# Refining a Nanobody Against a DUF1127 Domain Protein

The target was a DUF1127 domain-containing protein from Paracoccaceae, a short and largely helical chain. The binder was a nanobody. Every structure and every verdict on binding below was computed; nothing was tested at the bench.

Target sequence: MAYISSHRTNGNVADLLAKVVATVKDALHRRTVYTRTLRELQSLNDRELNDLGMSRASLRHIAHEAAYGL

Starting nanobody: QVQLQESGGGLVQPGGSLRLSCAASGSDLSDDIVGWYRQVPGKERELVATIIIDDIQGFADSARGRFTISRGNAKNTVYLQMNNLKPEDTAVYYCWSRDLDEGYTDTWGQGTQVTVSS

In silico complex, binder last:
Amino acid sequence: MAYISSHRTNGNVADLLAKVVATVKDALHRRTVYTRTLRELQSLNDRELNDLGMSRASLRHIAHEAAYGL
Amino acid sequence: QVQLQESGGGLVQPGGSLRLSCAASGSDLSDDIVGWYRQVPGKERELVATIIIDDIQGFADSARGRFTISRGNAKNTVYLQMNNLKPEDTAVYYCWSRDLDEGYTDTWGQGTQVTVSS
Repeated sequence: MAYISSHRTNGNVADLLAKVVATVKDALHRRTVYTRTLRELQSLNDRELNDLGMSRASLRHIAHEAAYGL
Repeated sequence: QVQLQESGGGLVQPGGSLRLSCAASGSDLSDDIVGWYRQVPGKERELVATIIIDDIQGFADSARGRFTISRGNAKNTVYLQMNNLKPEDTAVYYCWSRDLDEGYTDTWGQGTQVTVSS
């Protein structure tokens, strides 16, 4: 006689909700990183970019890699 | 307003190493573009190395693979580690920062001499 019924805890729902919130926060953070990084790269003039061997056409790709790791 | 002070320059033999330091005062550098320029007398300044927000780094071709740039833990210090130095690296090195949030303000240090000579 054991009426301790096996049951799933409600922790799975709370854990899922916390993961969704963290994912949304991370996505917003990544977009902020992208936007700030691109703004800083775009502040470099053509001479400065040339000194670094960068092209203005590549700056969005560079900022995207910084924000998203691609 | 930030003020920048360089240190670590000097005389070194070819193949040697130096570490330049830049200390910020008045504010920190955490949201700034920071980097190092160098200037040989009679020539224009050259951007050699930079850190952009979130650790994007850029290097001149002449420095790539030999120099590294980093921020210090307190976010008021920037370092340029220069390895395998060549006579062509002889120049005055300037710490530099750019603050985009306050009207694109560029700040320069006073410069530190690096001389690479046999």

In the starting model, the nanobody lay across target helices that mix charged residues with greasy ones. From CDR2, Ile52 and Ile53 packed around the target's Glu40, while Ile56 reached Thr37, Ile62 and Ala66. In CDR3, Arg98 paired with the target's Glu48 and Asp101 with its Arg39. Framework residues Tyr37, Arg45, Leu47 and Arg64 held the other edge, near Arg47 to Leu52.

Each candidate below changed the best design so far, called the template.

## I52V, R98P and Y104F

Ile52 in CDR2 packed on the target's Glu40 and Leu41. In CDR3, Arg98 hydrogen-bonded to the backbone of Ser43 and formed a salt bridge with Glu48, while Tyr104 had no steady contact. This candidate brought a large predicted loss, and the template stayed. The model found no reliable placement for it, so there were no new contacts to compare. Proline cannot replace arginine's charge, which may have mattered, but the three changes were not separated.

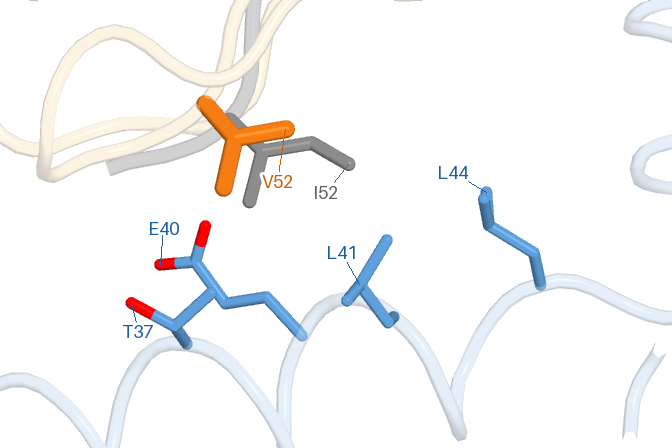
I52V, with the old side chain in gray, the new one in orange and target residues Thr37, Glu40, Leu41 and Leu44 in blue; the variant is laid onto the earlier design's pose. Each close-up shows one of several predicted models, with close polar atoms joined by dashes; the text follows the consensus of the predictions, so the two can differ.

## F59Y

Phe59, late in CDR2, only grazed the target's Asp51 and Leu52. Swapping it for tyrosine left predicted binding about level, and the template was kept. Tyr59 grazed the same two residues, and its added hydroxyl apparently found no partner.

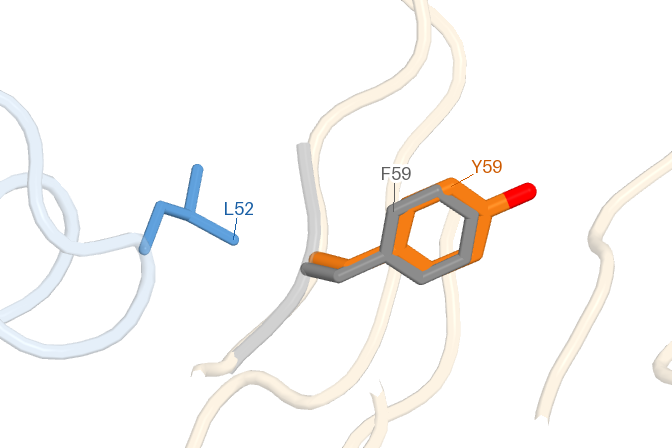
F59Y beside the target's Leu52.

## I33S and R98K

Ile33 in CDR1 packed on the target's Glu40, and Arg98 still held the Ser43 backbone and Glu48. With both replaced, the modelled interaction became far weaker, so the template did not change. Again no dependable pose emerged. Lysine keeps the positive charge, so charge alone may not be enough at 98; equally, small, polar serine may have cost the greasy contact at 33. The pair cannot be untangled.

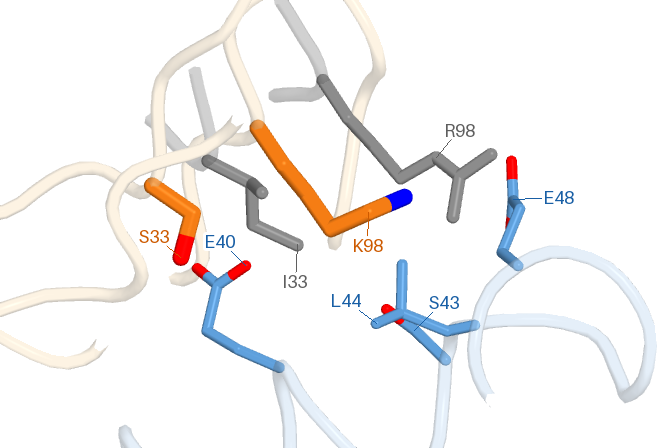
I33S and R98K, with target residues Glu40, Ser43, Leu44 and Glu48.

## I52L and Y104I

Here Ile52, on Glu40 and Leu41, became leucine, and Tyr104, still without a steady contact, became isoleucine. The result was a large predicted gain, and this candidate became the template. Leu52 packed on the same two target residues, and Ile104 lightly touched Ser43. Elsewhere, the binder's Asp54 gained a salt bridge with Arg36, while Ile53 and Ile56 let go of Thr37 and Arg98 lost its salt bridge with Glu48. The new charge pair may have helped, but these mixed contacts don't fully explain so large a gain.

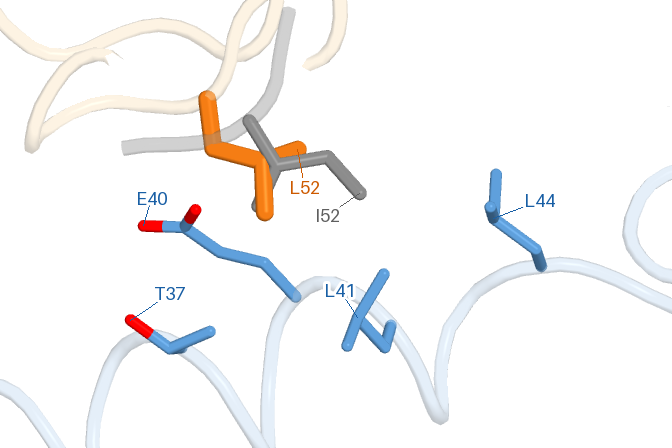
I52L, with target residues Thr37, Glu40, Leu41 and Leu44.

## L100V

In the new template, CDR3 residue Leu100 packed on the target's Arg39, Glu40 and Ser43, and its backbone hydrogen-bonded to Arg39. Shortening it to valine gave a predicted loss, leaving the template in place. Val100 kept the backbone bond but packed only on Arg39. Asp54 also lost its salt bridge with Arg36, and Arg64 its bond to the backbone of Leu52. The smaller side chain probably covered too little surface.

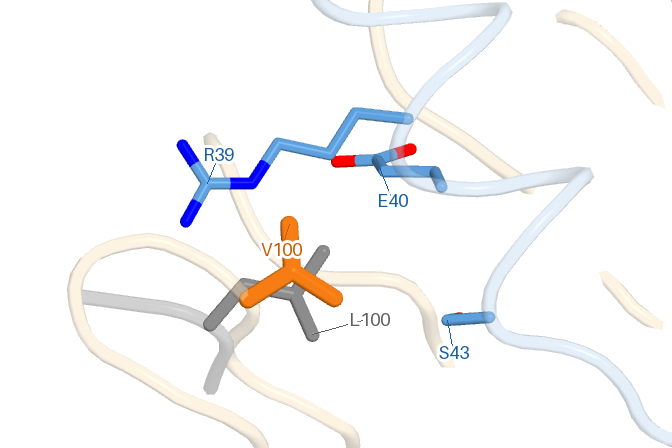
L100V, with target residues Arg39, Glu40 and Ser43.

## F59P

Position 59 came up again, this time trading the lightly placed phenylalanine for proline. Predicted binding fell sharply, and the template stood. Pro59 did pack on the target's Met54, but Asp54 no longer packed on Val33, and Arg64 lost its bond to the Leu52 backbone. Proline's rigid ring may have disturbed the loop around it.

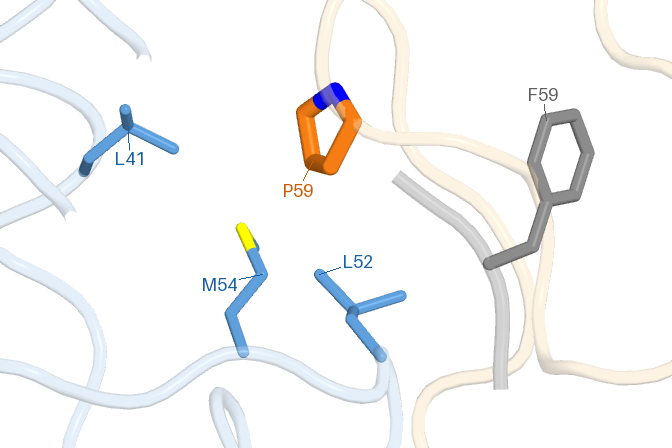
F59P, with target residues Leu41, Leu52 and Met54; the old binder is laid onto the new pose.

## L52R

Leu52 packed on the target's Glu40 and Leu41. Replacing it with arginine produced a severe predicted loss, so the template held. No trustworthy pose came back. Arginine could in principle attract Glu40, but a long, charged side chain probably suits the spot beside Leu41 poorly.

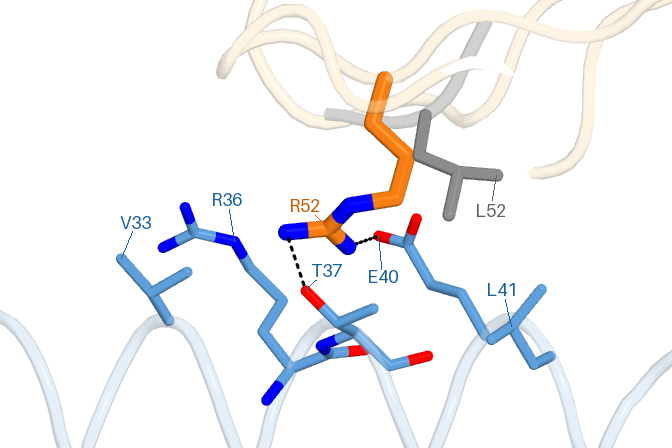
L52R, with target residues Val33, Arg36, Thr37, Glu40 and Leu41.

## I33V, I56L and L100Q

Ile33 sat on Glu40, Ile56 on Ala66, and Leu100 on Arg39, Glu40 and Ser43. Changing all three weakened the modelled interaction, and the template was retained. Val33 kept Glu40, and Leu56 actually spread over Leu41, Ile62 and Ala66. Gln100 kept its backbone bond to Arg39 but lost its packing on Glu40. A polar side chain at 100 may have been the weak point, though the trio was never split.

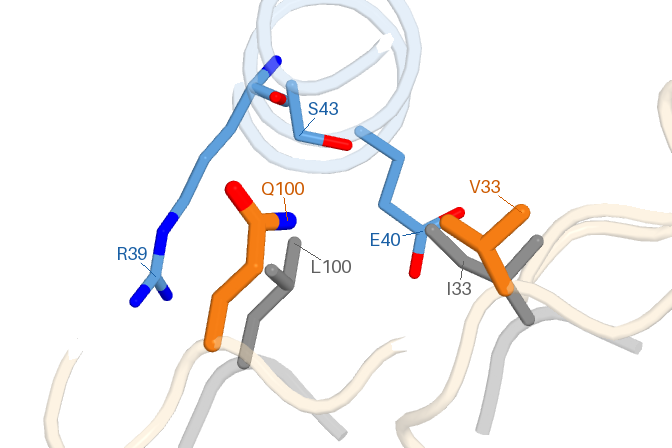
I33V and L100Q, with target residues Arg39, Glu40 and Ser43.

## T50S, L52I and I56Y

Thr50 packed on the target's Leu52, the binder's own Leu52 on Glu40 and Leu41, and Ile56 on Ala66. Together these CDR2 changes led to a large predicted loss, and the template remained. Ser50 only skimmed the target's Leu52. Ile52 kept both its contacts, and Tyr56 added Ile62 to Ala66. Asp54, however, lost its salt bridge with Arg36, a plausible part of the cost.

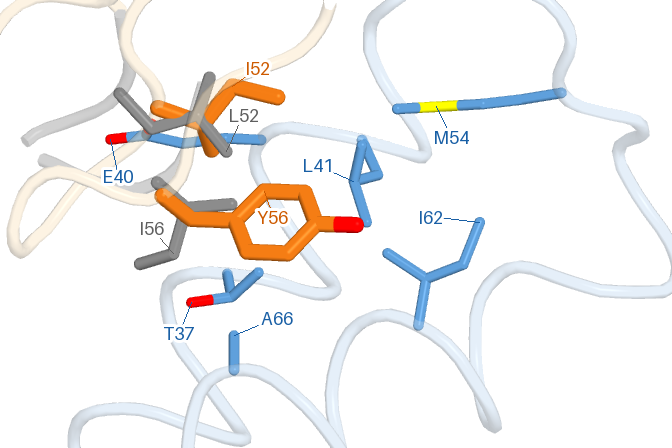
L52I and I56Y, with target residues Thr37, Glu40, Leu41, Met54, Ile62 and Ala66.

## D54M and F59I

Asp54 packed on the target's Val33 and paired with Arg36, but its negative charge also sat close to Glu40. Phe59 still grazed Asp51 and Leu52. Making them methionine and isoleucine gave a predicted loss, and the template was unchanged. Met54 kept Val33 but had no bond to Arg36, and Ile59 grazed only Leu52. Losing the partner for Arg36 may have outweighed any relief near Glu40.

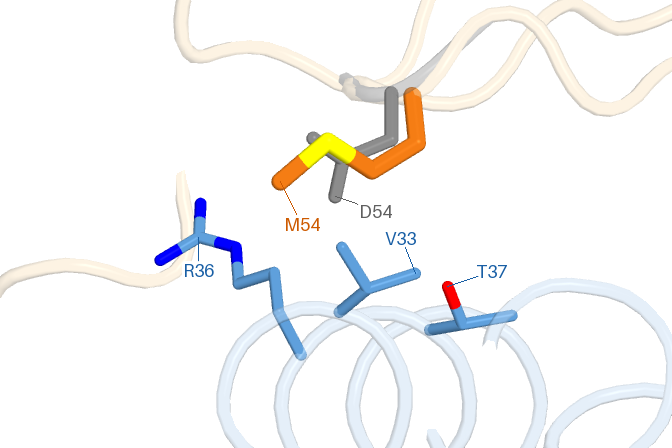
D54M, with target residues Val33, Arg36 and Thr37.

## D54Y

The same aspartate was next changed to tyrosine, on its own. The modelled interaction got stronger, and this candidate became the template. Tyr54 packed on both Val33 and Arg36 and hydrogen-bonded to Arg36. The binder's Asp31 now formed a salt bridge with Arg36, and Arg98 regained Glu48 while losing Ser43. Tyrosine probably worked because it offers a broad aromatic face and a polar group without a negative charge near Glu40.

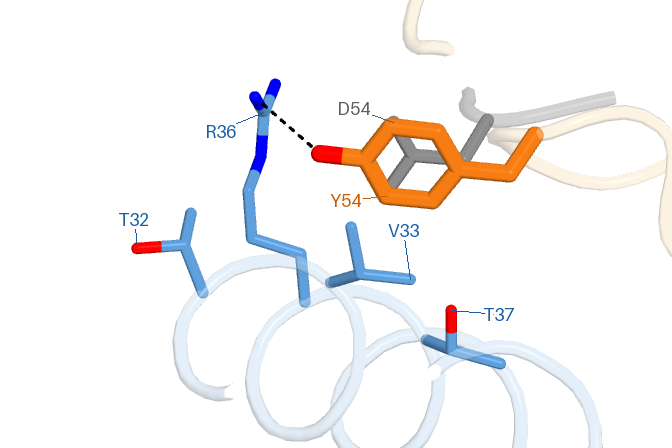
D54Y, with target residues Thr32, Val33, Arg36 and Thr37.

## I33M

Ile33, still on Glu40, was swapped alone for methionine. Predicted binding was essentially unchanged, so the template carried on. Met33 added the target's Leu44, and framework residues Tyr37, Glu46 and Leu47 gained packing. Against that, the salt bridges from Asp31 and Arg98 disappeared, as did Thr50's packing. The gains and losses may simply have cancelled.

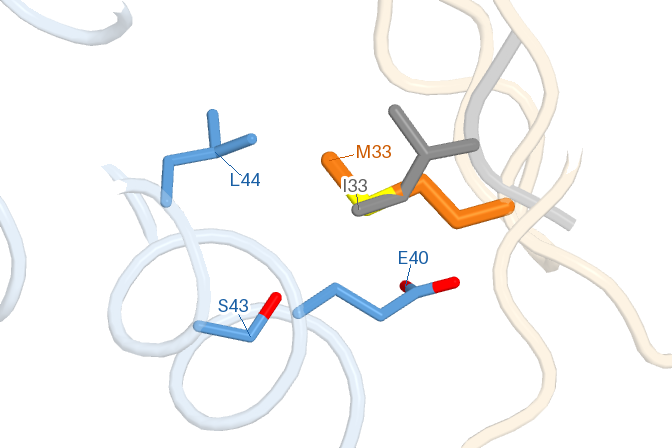
I33M, with target residues Glu40, Ser43 and Leu44.

## I53V and Y54I

Ile53 packed on the target's Arg36 and Glu40, with a backbone hydrogen bond to Glu40, and Tyr54 held Val33 and Arg36. Changing both caused a steep predicted loss, and the template survived. Val53 kept its backbone bond and Glu40 but not Arg36. Ile54 kept only Val33. With no polar or aromatic group, isoleucine probably could not stand in for tyrosine beside Arg36.

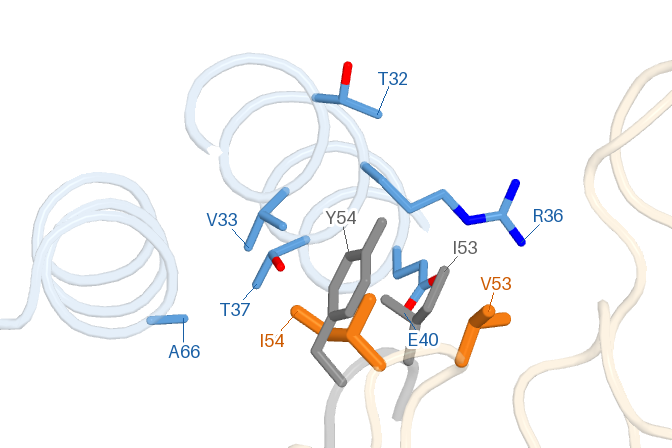
I53V and Y54I, with target residues Thr32, Val33, Arg36, Thr37, Glu40 and Ala66.

## I53V, I56V and G58L

The valine at 53 returned, this time with Tyr54 intact. Ile56, on Ala66, also became valine, and Gly58, which merely brushed Leu52 and Met54, became leucine. This brought a predicted gain and a new template. Val53 again kept Glu40, and Val56 touched Thr37 and Ala66 lightly. Leu58 packed firmly on Leu52 and Met54, while Thr50 lost its packing on Leu52. Giving glycine's place a greasy side chain is the likeliest source of the gain, though it was not tested alone.

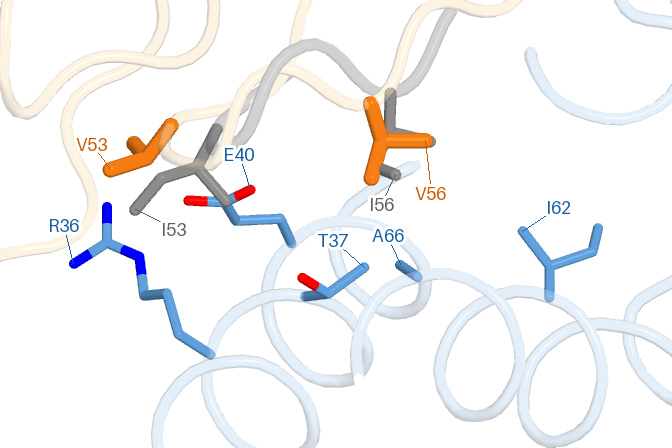
I53V and I56V, with target residues Arg36, Thr37, Glu40, Ile62 and Ala66.

## D31N and I33M

By now Asp31 met Arg36 through a backbone hydrogen bond, and Ile33 still packed on Glu40. Asparagine and methionine in their places made no real difference to predicted binding, and the template stayed put. Asn31 added a side-chain hydrogen bond to Arg36, and Met33 again reached Leu44. Those extra contacts brought no visible benefit, and the model doesn't show why.

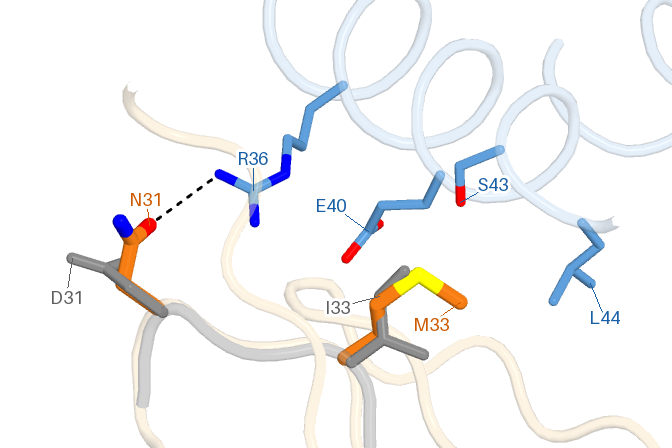
D31N and I33M, with target residues Arg36, Glu40, Ser43 and Leu44.

## I33M and L100V

Ile33 packed on Glu40, and Leu100 on Arg39 and Glu40, with its backbone bond to Arg39. Changing both left the prediction roughly where it was, and the template was not replaced. Met33 picked up Leu44 once more. Val100 lost the backbone bond but packed on Arg36, Arg39 and Glu40, and Asp101 formed salt bridges with both arginines. Those may have offset what valine gave up.

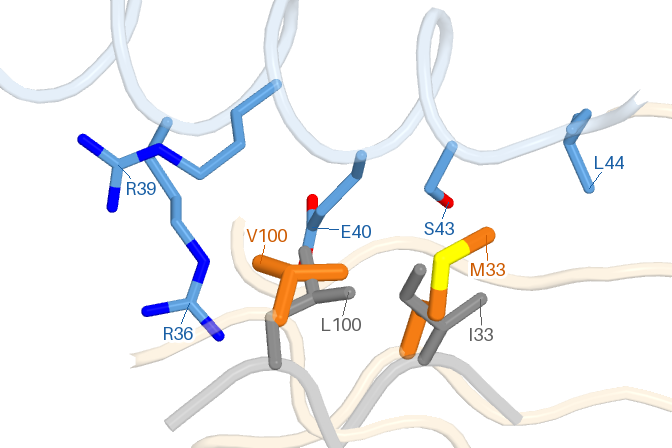
I33M and L100V, with target residues Arg36, Arg39, Glu40, Ser43 and Leu44.

## The final design

The best design overall was the one that introduced I53V, I56V and G58L, on top of I52L, Y104I and D54Y. Its predicted gain over the starting nanobody was large.

Final nanobody: QVQLQESGGGLVQPGGSLRLSCAASGSDLSDDIVGWYRQVPGKERELVATILVYDVQLFADSARGRFTISRGNAKNTVYLQMNNLKPEDTAVYYCWSRDLDEGITDTWGQGTQVTVSS

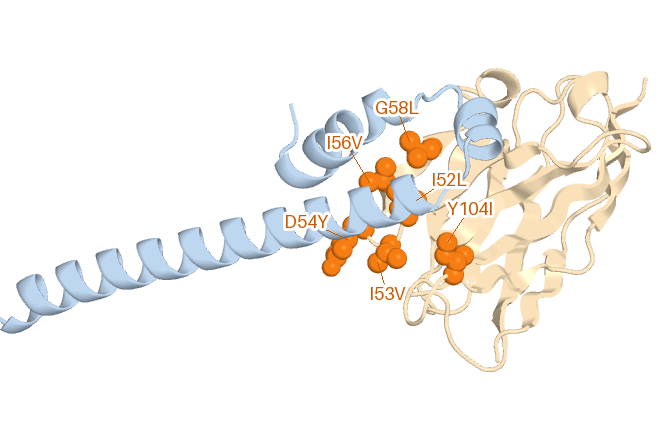
The whole final complex, with the target in pale blue, the binder in pale orange and the side chains that differ from the start as orange spheres.

## What this target wants from a binder

The predictions favor a CDR2 that is mostly greasy, with one aromatic, polar-tipped residue. At 52, leucine suits the ground by Glu40 and Leu41. Arginine there was predicted to be very damaging, and isoleucine looked poorer, though only in mixed sets. At 54, tyrosine is the clearest choice, since it meets both Val33 and Arg36; the purely greasy replacements came out worse, each alongside another change. Valine is acceptable at 53 and 56 in the final setting, and leucine at 58 probably helps by covering Leu52 and Met54. Proline at 59 is best avoided.

Around CDR2, position 33 wants a greasy side chain, with isoleucine and methionine about equal. Position 100 leans toward leucine, but valine's cost depended on the surrounding design. Arginine at 98 is the cautious choice because of Ser43 and Glu48; both replacements did badly, but never alone. More broadly, the predictions favor matching the target's arginines with polar or aromatic partners, covering its greasy patches, and not counting on extra contacts alone to improve binding.